Side chains at the interface of a minibinder and a DUF7344 protein

The binder covers a largely helical surface on a DUF7344 domain-containing protein from Halobacteria, where arginines lie beside a patch of valine, histidine and isoleucine. Every structure and every statement about binding here comes from computation, not from experimental measurement.

Target sequence: MDKSDAFRVLASADRQYLFYELIERDGASTVETLSQQVAGRRHRTTPGNVTNAEIDRTRVRLAHIHLPKFLEQNIVDVDWADGSIAFTEDADIDLLLEAAAELEQWPPEPQREPLLVSRS

Starting minibinder, 65 residues: MEKIIKKVMKEFDVDEEDAATILINYVGKLEKQAKKFRKDNKMSKKEFKKFIKEVEKHLKKLESQ

Computed backbone of the complex, before any changes:
């Protein structure tokens, strides 16, 4: 993967969120967890406040658009049977971070305590 | 084809290339989604197969630019 490839991988807000969430989770997560987290970030709310419809749309985008782009560059391994996702040992995380640092919106805001989010 | 691609762009909030990818991979390859799509767009199976092939051609053109 060269730097041009890294920019292409990060050329989507969803893929930036996906990459950030994997980093924050020590390089491993699941399609279900990431669908909720990315949907929350996309809608600027907590994952618990996102509608099921938007979580489902995010899952479709992750499974059929975003994860394939990470797989093409050997950034992640995905087990489609249980939905587990992890960075590969060969993933060029430093190159992705270098490319991300050049993006205006990187890093995404940390998902903090939901003090402004009411129960519902 | 262009109207349908624009509807997918709006529904999933994605660009044209990604909408084509959803049509191919999510709609075209999953029987439940393909059946729903054919109903919603009043397409026969033959029309649907032709439509998906046109979307595949369009995506290759977008990727080559």

At the start, Phe12 in the binder's first helix rests against target Arg57 and Val60. In the following loop, binder Asp13 pairs with target Arg42, and binder Val14 touches target Arg61. The binder's second helix lays Asp18, Thr21 and Ile22 against target Ile65, Asn25 against target His64, and Tyr26 against target Val60 and His64. All substitutions are in the binder, and each variant is built on the running best and compared with it.

What does Asp13Arg do in the loop? It is predicted to impair binding. Asp13 forms a salt bridge and a backbone hydrogen bond with target Arg42, whereas the variant cannot be placed reliably on the target. Putting a positive charge beside that arginine probably turns attraction into repulsion.

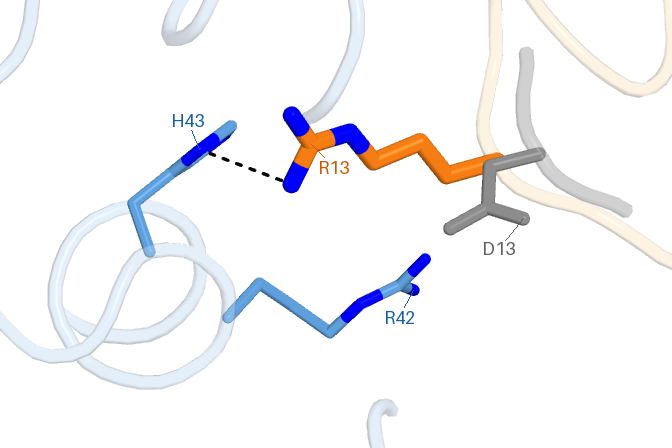
Asp13Arg is shown near target Arg42 and His43, with the old side chain in gray, the new one in orange and target residues in blue. In every panel, a dashed line is a polar contact in that particular model; the text goes by what most predictions agree on, which may be fewer bonds.

How does Met9Gln, in the first helix, compare? It is predicted to be neutral and is not carried forward. Neither methionine nor the more polar glutamine keeps a steady contact with the target, which may explain why the exchange matters little.

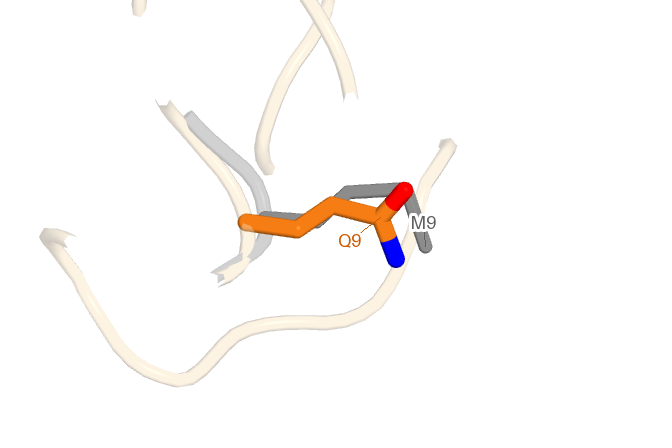
Met9Gln is shown with no target residue near enough to draw.

What follows from Ile24Met/Tyr26Val in the second helix? The variant scores below the running best. Ile24 has no lasting target contact, but Tyr26 lies against target Val60 and His64, which a short valine may struggle to reach. The new binding arrangement is uncertain, and the effects of the substitutions cannot be separated.

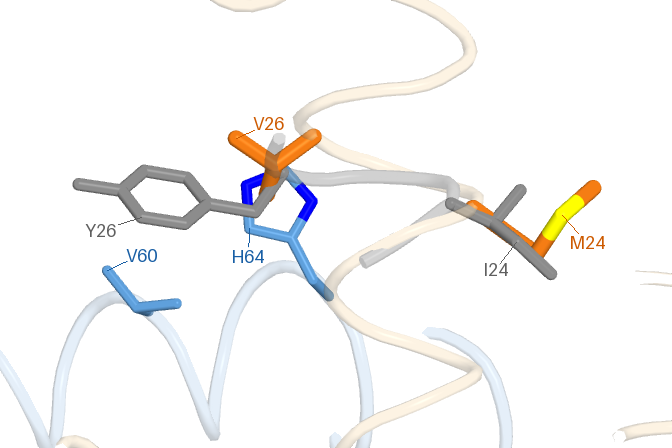
Ile24Met/Tyr26Val is shown with target Val60 and His64.

How does Val14Lys/Leu30Phe fare? It is predicted to bind much more weakly. Of these loop residues, Val14 leans on target Arg61 and Leu30 only grazes target His64. The variant has no dependable fit. Lysine may be repelled by the arginine, although the bulkier phenylalanine could also contribute.

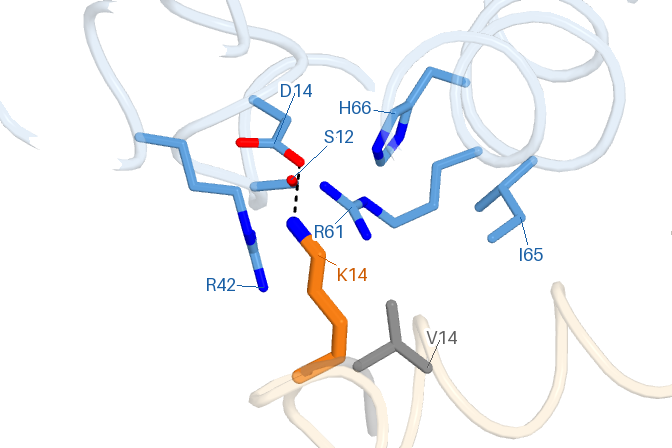
Val14Lys is shown among target residues including Arg42, Arg61 and Ile65.

What is the effect of Tyr26Val/Lys32Glu? The pair is predicted to be strongly deleterious. The ring that meets target Val60 and His64 is again removed, and the binder's placement becomes unclear. Lys32, in the third helix, has no steady target partner, so the contacts do not explain why this pair fares worse than Ile24Met/Tyr26Val.

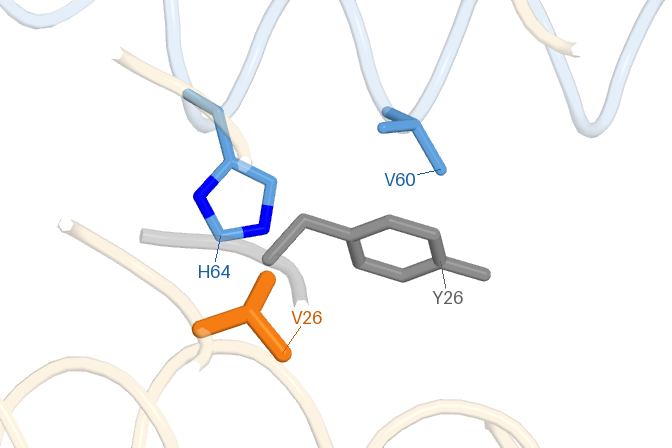
Tyr26Val is shown beside target Val60 and His64.

What happens with Phe12Arg? The variant scores far below the running best. Phe12 lies against target Arg57 and Val60 and makes a backbone hydrogen bond to target Arg61; with arginine, no convincing complex emerges. A flexible cation is probably a poor replacement for a ring amid these positive charges.

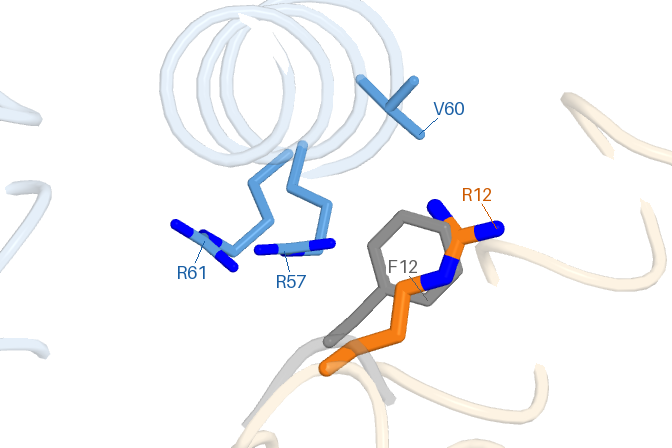
Phe12Arg is laid onto the earlier design's pose beside target Arg57, Val60 and Arg61.

Where does Asp13Tyr rank? It scores below the running best. Tyrosine can form hydrogen bonds but lacks the charge for a salt bridge with target Arg42. Losing that pairing is a likely cause, though the variant's own contacts are too uncertain to read.

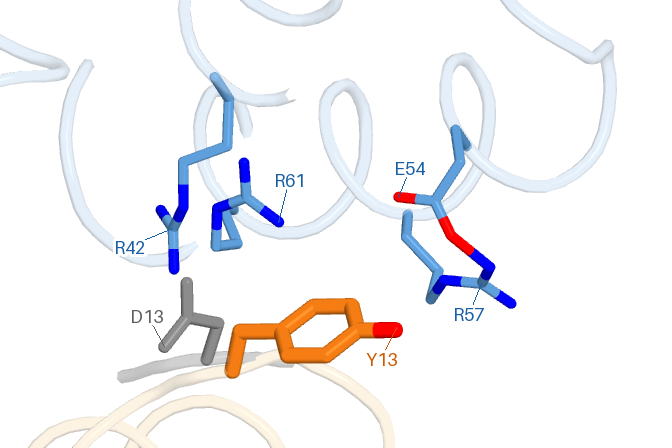
Asp13Tyr is shown with target Arg42, Glu54, Arg57 and Arg61.

What does Tyr26Lys do? It is predicted to improve binding, and this variant replaces the starting design as the running best. Lysine touches target Val60 and His64 just as tyrosine does, suggesting that its long hydrocarbon stem can stand in for the ring. Since the partners are unchanged, the contacts alone do not explain the gain.

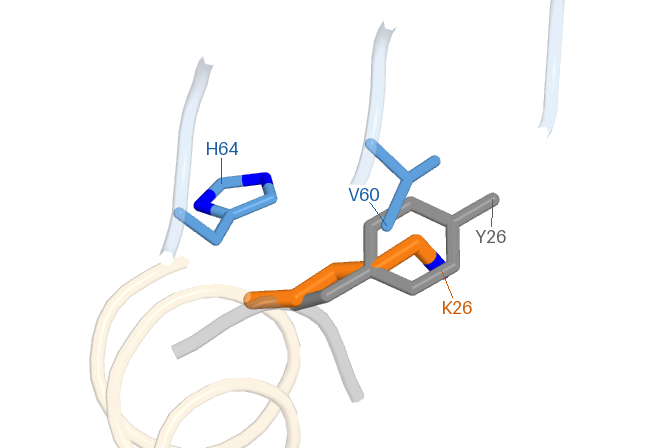
Tyr26Lys is shown next to target Val60 and His64.

How does Asn25Asp, in the second helix, compare? It is predicted to bind more weakly. In the running best, Asn25 rests on target His64 and hydrogen-bonds to its backbone. Aspartate still touches and hydrogen-bonds to that histidine, but the backbone bond is gone. An amide can donate a hydrogen bond where a carboxylate cannot, which may be the important difference.

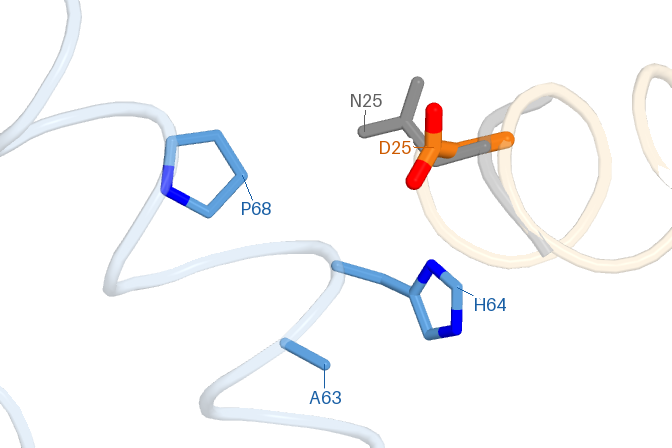
Asn25Asp is shown with target Ala63, His64 and Pro68.

What comes of Val14Glu/Asn25His? The pair is predicted to impair binding severely. It alters both the valine touching target Arg61 and the amide bonded to the backbone of target His64, leaving no trustworthy arrangement. Glutamate might seem suited to an arginine-rich surface, but its own effect cannot be separated from that of the histidine.

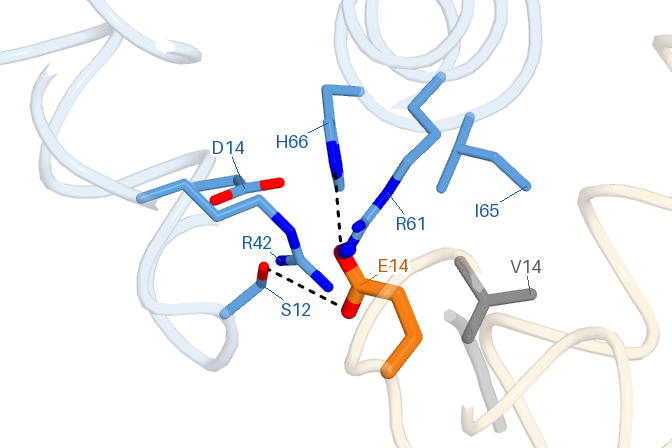
Val14Glu is shown among target residues including Asp14, Arg42 and Arg61.

How does Asp18Trp/Asn25Lys fare? It scores far below the running best. Asp18 sits against target Ile65, and Asn25 against target His64, while the variant's position is unresolved. Tryptophan may crowd the interface, and lysine may fail to reproduce the amide's hydrogen bond; either or both could be responsible.

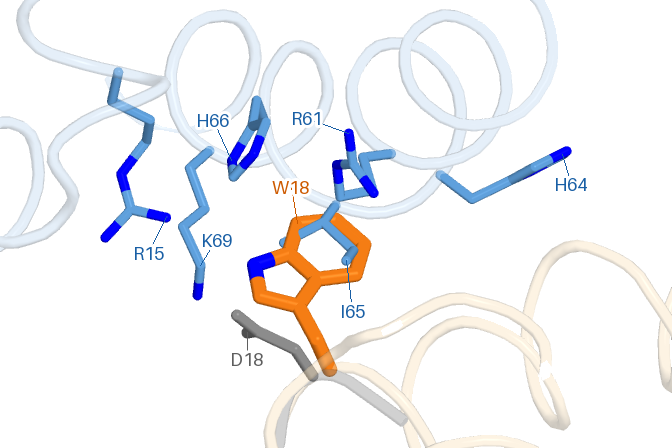
Asp18Trp is laid onto the earlier design's pose near target residues including Arg15, Ile65 and Lys69.

What is the effect of Lys26Ile? It is predicted to be strongly deleterious. Lysine's contacts with target Val60 and His64 give way to an uncertain fit, so greater hydrophobicity is not enough here. Isoleucine, like the valine tried earlier, branches close to the backbone and may lack the reach of lysine or tyrosine.

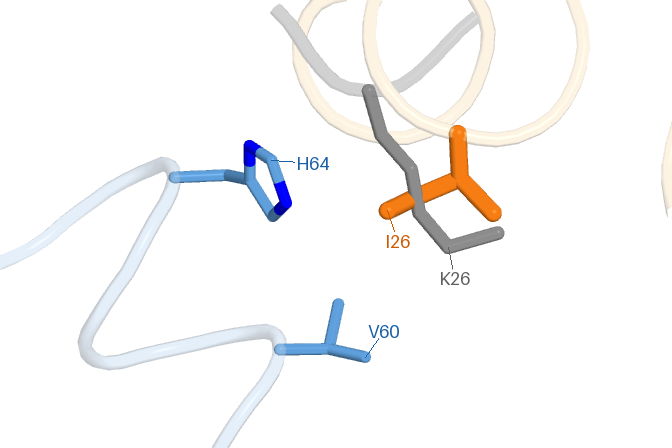
Lys26Ile is shown beside target Val60 and His64.

What happens with Asp13Leu? The variant is predicted to bind far more weakly. Leucine resembles aspartate in shape but cannot form the salt bridge to target Arg42, and the binder has no well-defined placement. Together with the arginine and tyrosine variants, this points to a need for negative charge here.

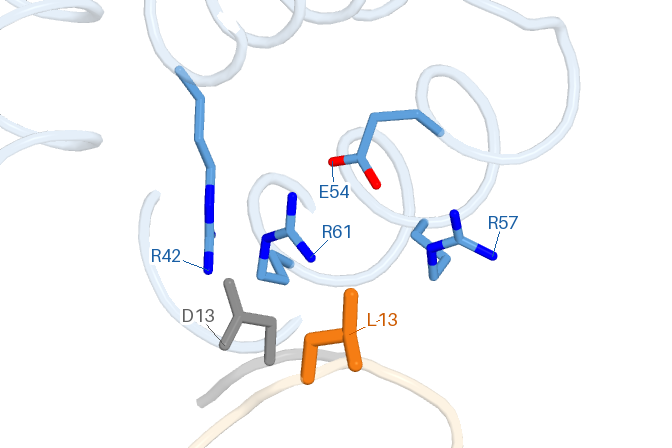
Asp13Leu is shown with target Arg42, Glu54, Arg57 and Arg61.

Where does Ile22Thr rank? It scores far below the running best. In that design, Ile22 reaches from the second helix to target Val60 and Ile65, whereas no contacts can be assigned reliably to threonine. The smaller, polar side chain probably covers this hydrophobic patch poorly.

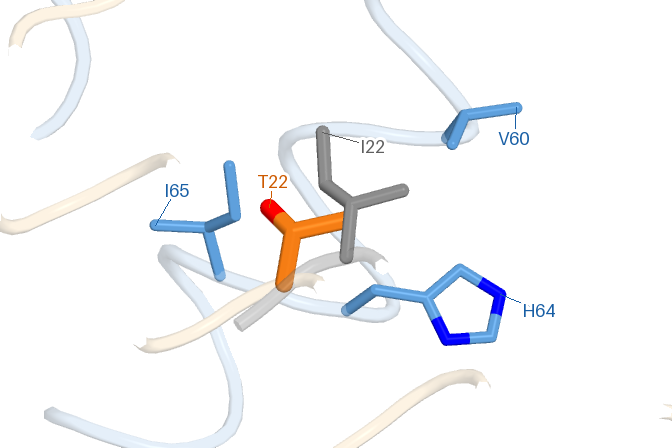
Ile22Thr is shown with target Val60, His64 and Ile65.

What follows from Phe12Glu/Asp13Glu? The pair is predicted to impair binding greatly. It removes the ring against target Arg57 and Val60 and lengthens the acid paired with target Arg42, and no credible complex results. Extra negative charge apparently cannot make up for altered packing or geometry, though neither substitution is tested alone.

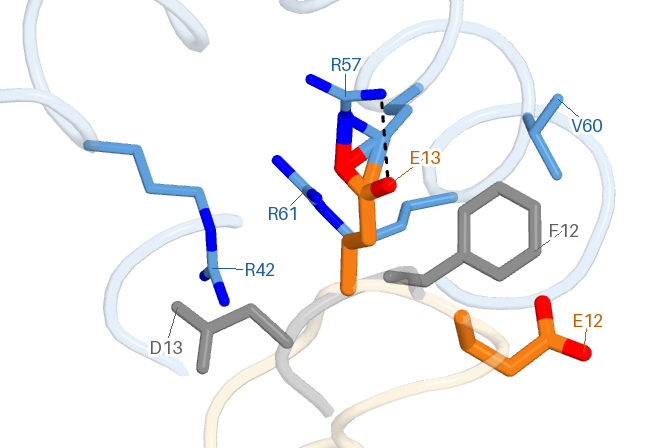
Phe12Glu/Asp13Glu is shown with target Arg42, Arg57, Val60 and Arg61.

How does Phe12Tyr compare? It is predicted to be beneficial and joins Lys26 in the running best. Tyrosine preserves the contacts with target Arg57 and Val60 and the backbone hydrogen bond to target Arg61. Its more polar ring may suit the neighbouring arginines, but no new contact accounts for the gain.

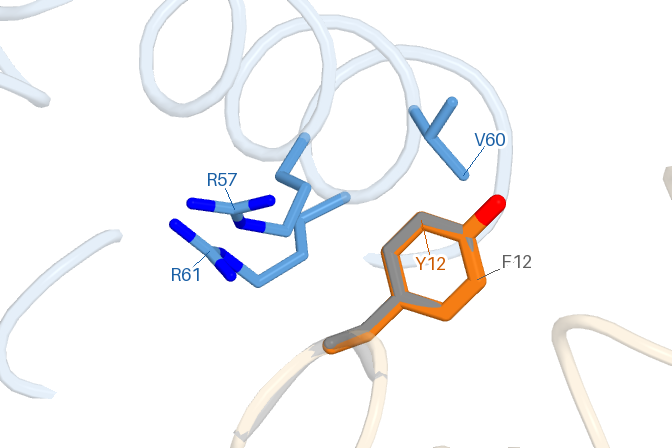
Phe12Tyr is shown beside target Arg57, Val60 and Arg61.

What comes of Tyr12Trp/Ile22Leu? The variant is predicted to bind more tightly, and both substitutions are kept. Tryptophan retains tyrosine's contacts and also lies against target Arg61, which binder Val14 no longer touches. Leucine keeps target Ile65 and trades target Val60 for His64. Elsewhere, binder Glu11 gains a backbone hydrogen bond to target Arg57, while binder Glu17 and Asp18 gain salt bridges to target Lys69 and Arg15, respectively. The interface may have settled differently, but neither substitution can take the credit alone.

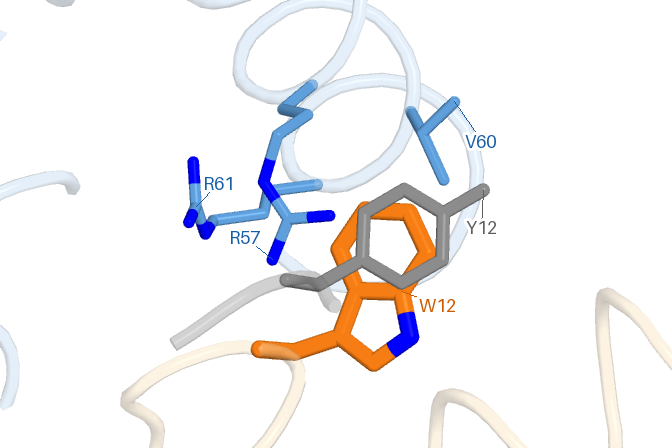
Tyr12Trp is shown with target Arg57, Val60 and Arg61.

The best design overall carries Phe12Trp/Ile22Leu/Tyr26Lys. It scores far above the start, and its interface is modelled with confidence.

Final sequence: MEKIIKKVMKEWDVDEEDAATLLINKVGKLEKQAKKFRKDNKMSKKEFKKFIKEVEKHLKKLESQ

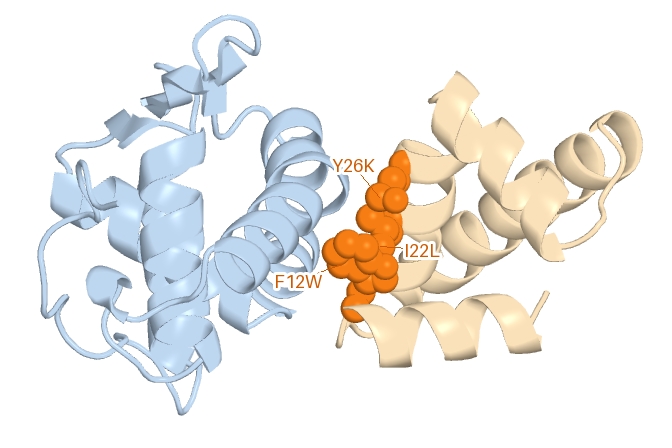
The whole final complex is shown with the target in pale blue, the binder in pale orange and the side chains that differ from the start as orange spheres.

Against this target, the predictions favor an aromatic ring at binder position 12, lying against target Arg57, Val60 and Arg61, followed by aspartate at position 13 to pair with target Arg42. Along the binder's second helix, they favor leucine or isoleucine at 22 against target Ile65, asparagine at 25 to bond with the backbone of target His64, and a long side chain such as lysine at 26 across target Val60 and His64. Acidic residues complete the modelled interface, with binder Glu17 meeting target Arg8 and Lys69, and binder Asp18 meeting target Arg15.

The predictions argue against replacing the ring at binder position 12 with a charge, removing the acid at 13, or placing a small polar residue at 22, aspartate at 25 or a beta-branched residue at 26. Charged residues at 14, tryptophan at 18 and histidine or lysine at 25 also look unfavorable, though they appear only alongside other substitutions.